# Design review: a minibinder against SdhE

The binder covers the N-terminal tail of SdhE, an FAD assembly factor from Gammaproteobacteria, and the adjoining helix, where a tryptophan sits among arginines.

Target sequence: MDVTEPLSADADLRRLRWQCRRGMLELDLLLSGFVDQCYAQLSSAEQADFVRLLQCQDQRLHDWLIGHTEPEDSALRALIERIRNLQQESGRPSA

Starting binder, 80 residues in three helices: SNLRRKYIKRKYKRKLEDFKEYIKDVLKEFGKKLKSKKIRKEVKKFLKNEFKNQMGDKWDQIKDIIDELIDKQIKEALKQ

A model of the two together, with the target as the first chain:
């Protein structure tokens, strides 16, 4: 196996979890929670979009997930909304 | 310095723990090929570049910690 070849699905998931750790508790919880609960059910295109999202700088992720701004990219915006909604729904009973 | 090193390890504790697990999975993919010094060098370069690319400007403050972590995991994998 060449070091430049694609890794197995298990190794890819480990890489993803490592990439979710930004050194900021709020971001770590939101991103890791999304990976644990939702990532496997995403389409391949959505998974690629999530990988793109994780390549953004911490300040942008903070502004989008915790702050009050939205990304211009519609695919990233959809993911940001879904990540935010997952956090809110998991902490709230149905009214 | 030792104080800066302690701060970085504490700040990135969970990230370093998750990277360690990622390293273990990467090394499993190579198996017995890790007995090749050329392969170990290339795997280490790959893993360092992975971390460097995510850290950007923050890489210099953590690079020695990452270097040591990868070396330790390769050594552990070779004991198998």
């Amino acid at each position: 196996m060449d070091v430049t070849e694609p890794l197995s699905a298990d190794a890819d998931l480990r890489r993803l979890r490592w990439q979710c750790r930004r050194g900021m508790l709020e971001l770590d919880l939101l991103l890791s929670g999304f990976v644990d609960q939702c990532y496997a059910q995403l389409s391949s295109a959505e998974q690629a979009d999530f990988v793109r999202l994780l390549q953004c700088q911490d300040q942008r992720l903070h502004d989008w997930l915790i702050g009050h701004t939205e990304p211009e990219d519609s695919a990233l915006r959809a993911l940001i909304e879904r990540i935010r909604n997952l956090q809110q729904e998991s902490g709230r009973p149905s009214a | 310095s030792n104080l800066r090193r302690k701060y970085i390890k504490r700040k990135y504790k969970r990230k370093l723990e998750d990277f360690k697990e990622y390293i273990k999975d990467v090394l499993k993919e190579f198996g017995k090929k890790l007995k090749s010094k050329k392969i170990r060098k290339e795997v280490k370069k790959f893993l360092k570049n992975e971390f460097k690319n995510q850290m950007g400007d923050k890489w210099d403050q953590i690079k020695d910690i990452i270097d040591e972590l990868i070396d330790k995991q390769i050594k552990e994998a070779l004991k198998q």

Nothing here has been assayed; all structures and effects on binding are a model's predictions. In each round, a script mutates the incumbent, the best design so far. Mutated positions always belong to the binder.

## Helix 1 along the target's tryptophan

Round 1 changes F to Y at position 19, K to L at 33 and E to W at 50. Computed binding goes down sharply. In the incumbent, binder F19 rests on target W18, loop residue K33 meets target M1, and E50 on helix 2 forms a salt bridge with target R15. The variant has no reliable placement, so crowding near the tryptophan and a lost charge pair are only possible causes.

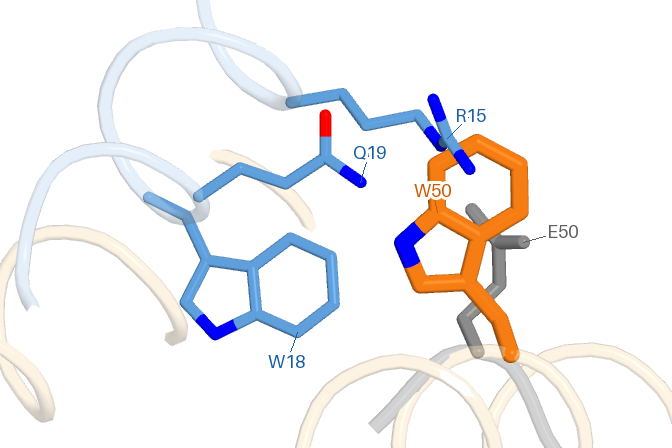
E to W at position 50, overlaid on the incumbent's pose, with the old side chain gray, the new one orange and target R15, W18 and Q19 blue. The close-ups each come from a single predicted structure, whose polar contacts are dashed; the text follows the consensus of the predictions, so the two can differ.

Round 2 combines K to D at position 15, F to I at 19 and E to K at 29, for a large predicted loss. Binder K15 normally hydrogen-bonds to the backbone of target W18 and R21, and binder E29 to target S8. The new arrangement is uncertain, but aspartate lacks lysine's reach and cannot donate those bonds.

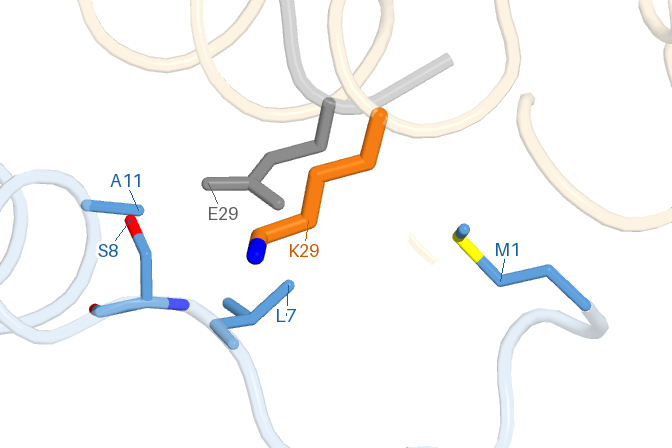
E to K at position 29, beside target M1, L7 and S8.

With D to H at position 18, F to L at 19 and V to I at 43, round 3 comes out behind in the prediction. The original residues respectively pair with target R21, lie against target W18 and touch target V3. Without a dependable pose, the cause stays open.

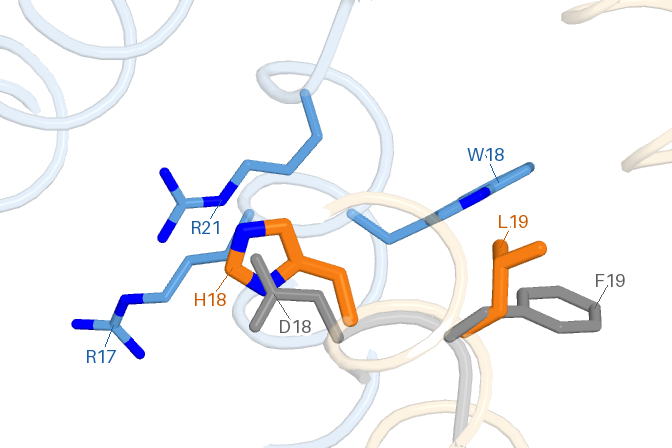
D to H at position 18 and F to L at 19, overlaid near target R17, W18 and R21.

Round 4 tries K to Y at position 15, Y to D at 22 and F to M at 30, and computed binding falls steeply. The incumbent's Y22 lies among target L7, R14, R15 and W18, while its F30 covers the target's tail. The variant's contacts are unresolved, though a short carboxylate seems a poor replacement for a ring spanning so much surface.

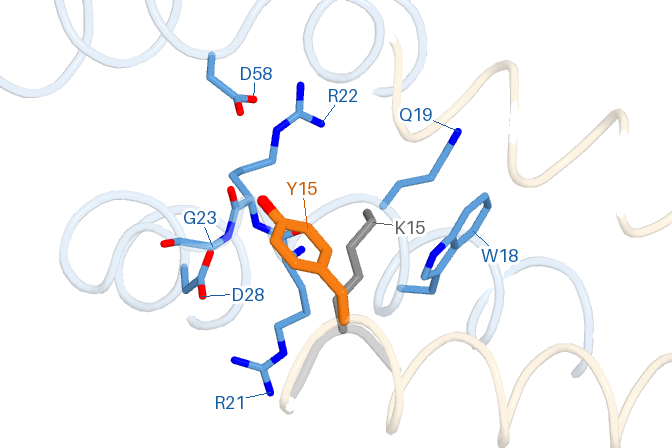
K to Y at position 15, overlaid near target W18, Q19 and R21.

Round 5 makes Y to R at position 12, D to M at 18 and K to V at 33. The predicted loss is large. Beforehand, binder Y12 only grazes target R22 and G23. Adding arginine and removing an acid could repel this basic patch, but the model offers no firm pose to check.

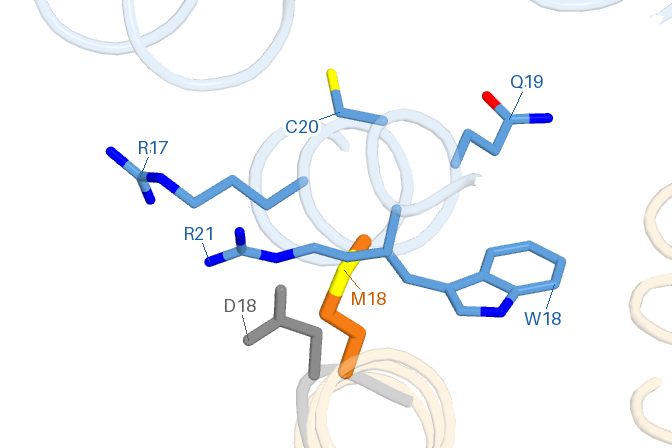
D to M at position 18, overlaid near target R17, W18 and R21.

## The target's tail and the rim of the site

Round 6 changes E to Q at position 29, F to Y at 30 and Q to N at 54. Computed binding goes up strongly. Binder Q29 still touches target L7 but loses the hydrogen bond to target S8. Binder Y30 keeps the packing against target V3 and adds a bond to its backbone, presumably through the new hydroxyl. On helix 2, the shorter N54 retains the bond to the backbone of target Q19 and also meets target W18, while binder D18 picks up target R17. Closer polar fit may explain the gain, though no mutation is isolated. All three pass into the new incumbent.

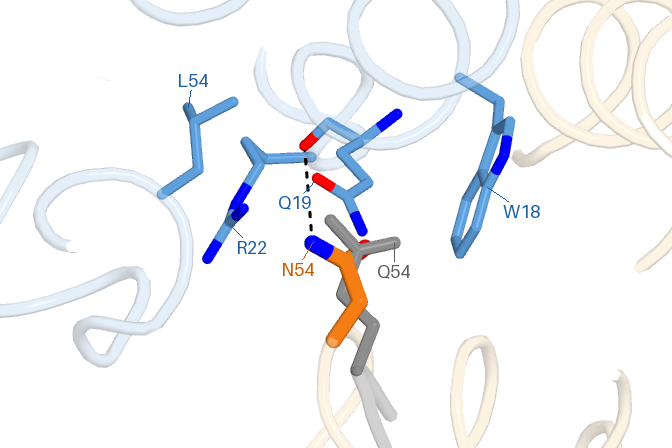
Q to N at position 54, beside target W18, Q19 and R22.

Round 7, with D to F at position 25, Q to W at 29 and E to S at 50, comes out far behind in the prediction. The incumbent's D25 sits on target A11 and pairs with target R14, one turn from where its Q29 meets target L7. No trustworthy pose emerges; the rings may be too bulky here, and serine cannot keep the salt bridge to target R15.

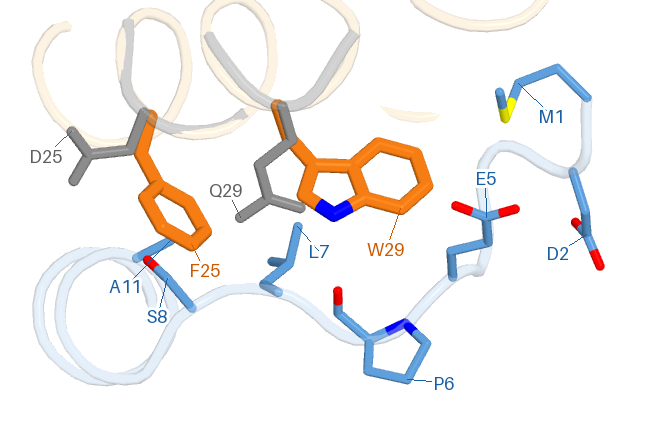
Q to W at position 29 and D to F at 25, overlaid near target L7, S8 and A11.

Round 8 brings K to I at position 15, I to L at 39 and K to Y at 58, and computed binding drops heavily. In the incumbent, I39 touches target M1, and K58 on helix 3 pairs with target D58. The variant cannot be placed securely. Removing the lysines plausibly costs both that pairing and the backbone bonds from position 15.

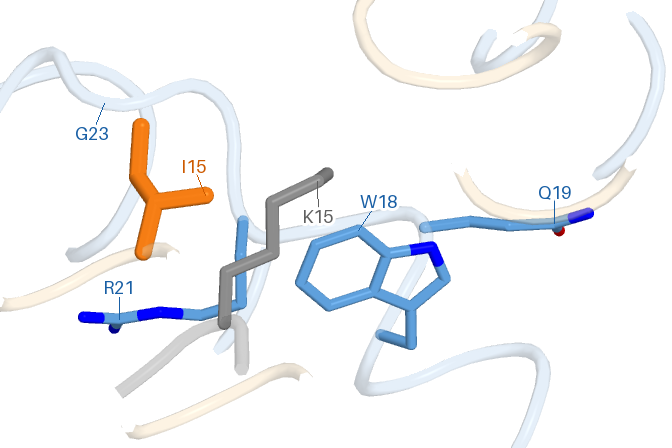
K to I at position 15, beside target W18, Q19 and R21.

In round 9, K to E at position 15, Y to L at 30 and K to R at 58 produce a large predicted loss. Neither glutamate nor leucine can donate the bonds that binder K15 and Y30 make to the target backbone. That may contribute, although the new geometry is unclear.

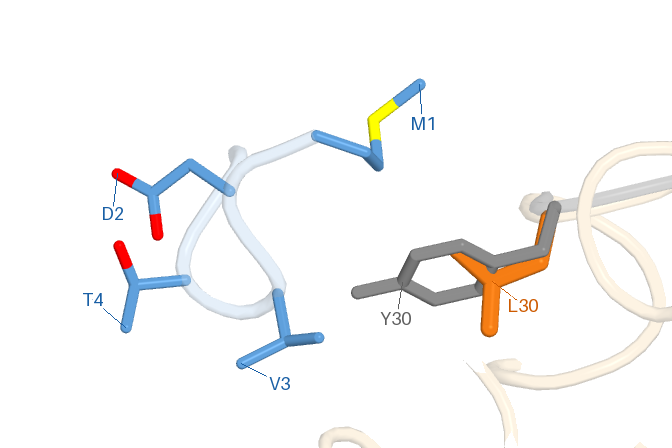
Y to L at position 30, overlaid near target M1, D2 and V3.

## The arginine-lined face of the target helix

Round 10 changes K to E at position 9, D to G at 18 and F to L at 46. Computed binding holds about level, and the incumbent stays. Binder positions 9 and 46 have little or no target contact either way. Glycine gives up the salt bridge to target R21 and only brushes target W18, while binder E21 leaves target R14. The bridge therefore looks dispensable, at least alongside these mutations.

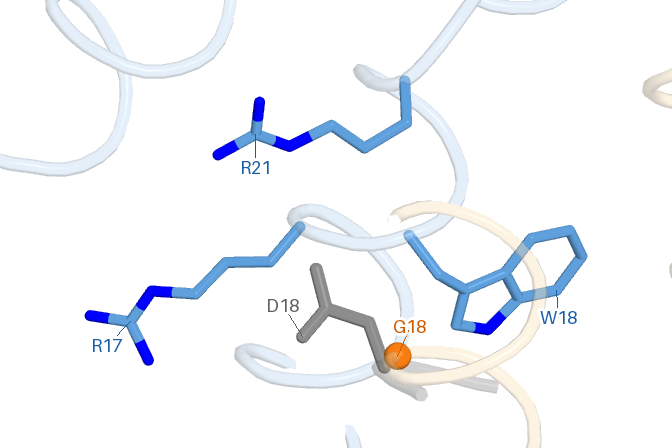
D to G at position 18, beside target R17, W18 and R21.

Round 11 introduces Y to W at position 22, D to W at 25 and N to Y at 54, and lands far behind in the prediction. Each enlarges a side chain already in contact with the target helix, between A11 and Q19. Overfilling is a reasonable inference, with no settled pose to confirm it.

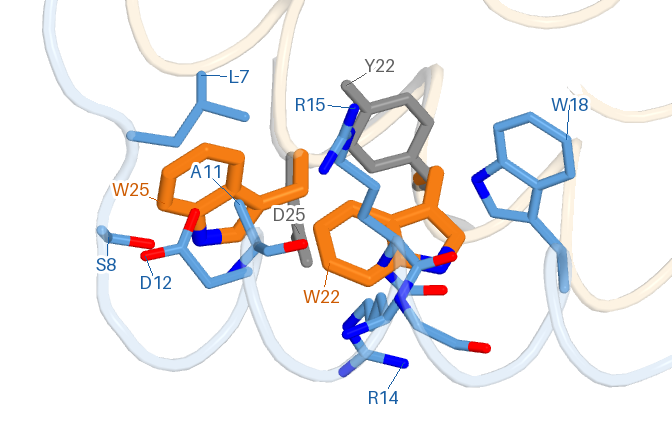
Y to W at position 22 and D to W at 25, overlaid near target A11, R14, R15 and W18.

For round 12, the mutations are D to A at position 18, Y to D at 30 and L to K at 78. Computed binding goes far down, and the placement is unreliable. Binder L78 has no lasting target contact. A charge replacing the ring beside target V3 could hurt, as could disturbing the binder's own fold.

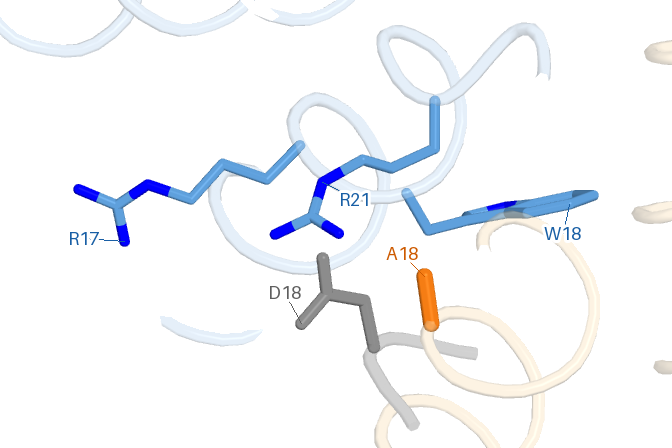
D to A at position 18, beside target R17, W18 and R21.

Round 13 makes D to A at position 25, E to Q at 42 and I to V at 66, for a predicted gain. Binder A25 gives up the salt bridge to target R14 and lies against target D10 and A11. Position 42 still only skims the tail, and 66 remains off the interface. Binder Q29 now hydrogen-bonds to the backbone of target P6 and S8. Meanwhile, binder Y30 loses its bond to target V3, and binder Y12 and E21 part from target G23 and R14, respectively. The small methyl group may let helix 1 settle closer, but the credit belongs to the set, which is carried forward as the incumbent.

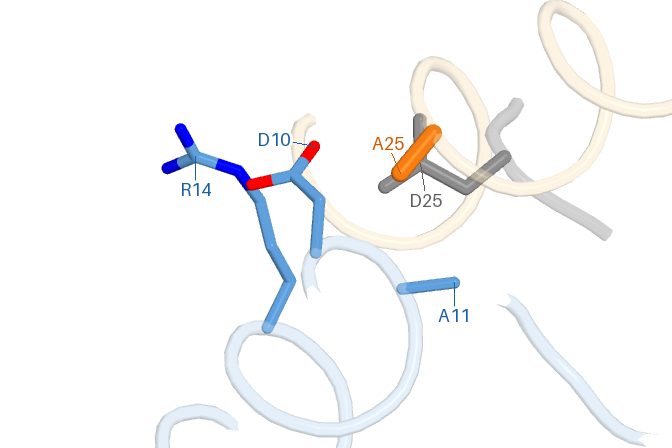
D to A at position 25, beside target D10, A11 and R14.

Round 14 tries F to R at position 19, A to L at 25 and Q to S at 42. A large predicted loss follows, with no credible pose. Leucine may not fit where alanine meets target D10 and A11, and arginine replaces the ring on target W18 with a positive charge in basic surroundings.

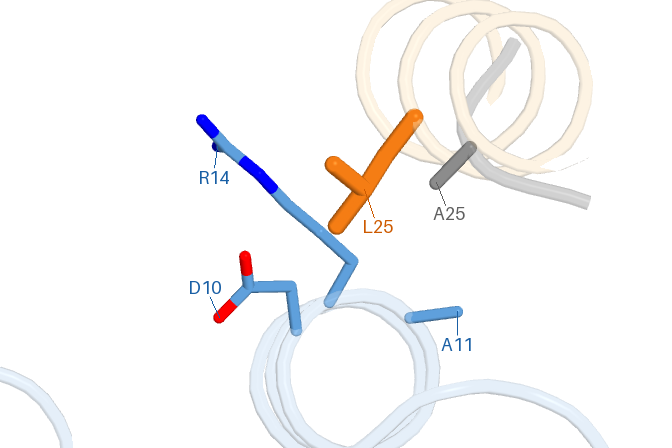
A to L at position 25, beside target D10, A11 and R14.

## The aromatic cluster around target W18

With D to Y at position 18, Y to D at 22 and F to Y at 51, round 15 sends computed binding sharply down. All three original residues touch target W18. The new contacts cannot be read, but an acid at 22 apparently fails to replace the ring, despite the target arginines nearby.

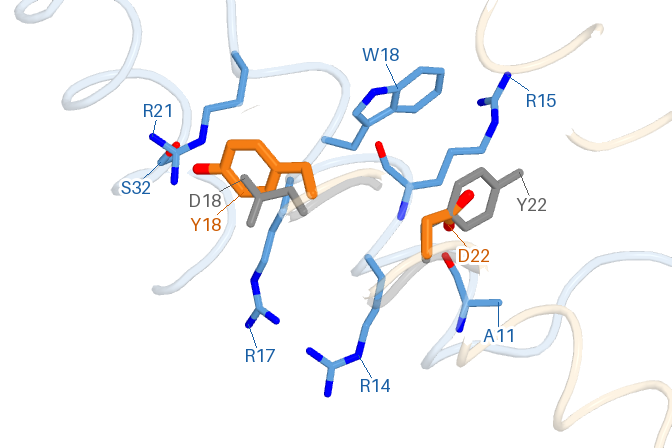
Y to D at position 22 and D to Y at 18, overlaid near target R14, R15, W18 and R21.

Round 16 combines F to Y at position 19, Y to E at 22 and E to Y at 50, and comes out far behind in the prediction. These positions also flank target W18 in the incumbent. The pose is doubtful; lost ring packing at 22 and the missing salt bridge to target R15 are both plausible causes.

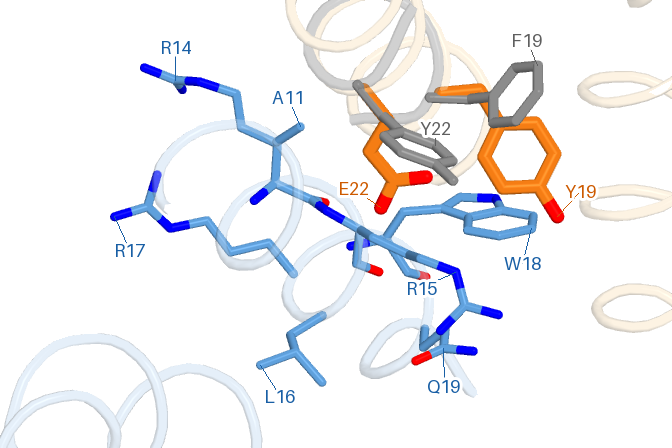
Y to E at position 22 and F to Y at 19, overlaid near target R14, R15 and W18.

Round 17 changes D to F at position 18, Y to I at 22 and Q to V at 29. The predicted loss is severe, and no clear pose results. Isoleucine lacks tyrosine's flat face, and valine cannot reproduce the bonds from binder Q29 to target P6 and S8, suggesting that hydrophobicity alone is insufficient.

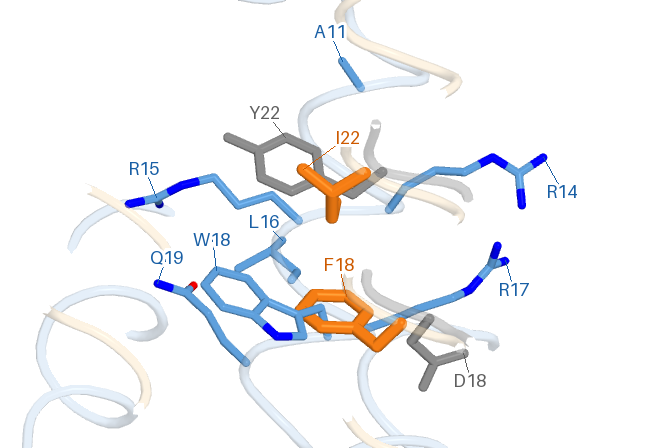
D to F at position 18 and Y to I at 22, overlaid near target R14, R15 and W18.

## The whole interface

The best design is the round 13 incumbent, far ahead of the start in the prediction and with a confidently modelled interface. It carries A25, Q29, Y30, Q42, N54 and V66.

Final sequence: SNLRRKYIKRKYKRKLEDFKEYIKAVLKQYGKKLKSKKIRKQVKKFLKNEFKNNMGDKWDQIKDIVDELIDKQIKEALKQ

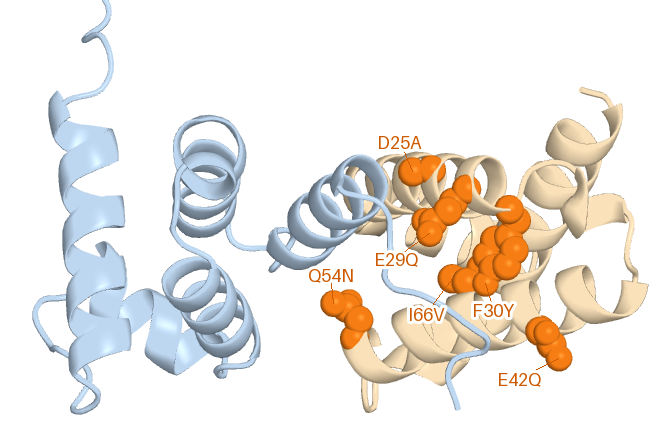
The final complex, with the target pale blue, the binder pale orange and side chains that differ from the start as orange spheres.

The predictions favor a binder that surrounds target W18 with aromatic F19, Y22 and F51 and a short amide at 54. At the edges, they favor lysine at 15 for the backbone of target R21, glutamate at 50 for target R15, a small residue at 25 over target D10 and A11, and glutamine at 29 for the tail's backbone. The acid at binder position 18 appears optional, and binder Y30 is retained without a steady contact in the final model.

Designs fare poorly in the prediction when they replace binder K15, F19, Y22 or E50, or put bulk at position 25. Since every mutation comes with others, these preferences remain inferences from combinations.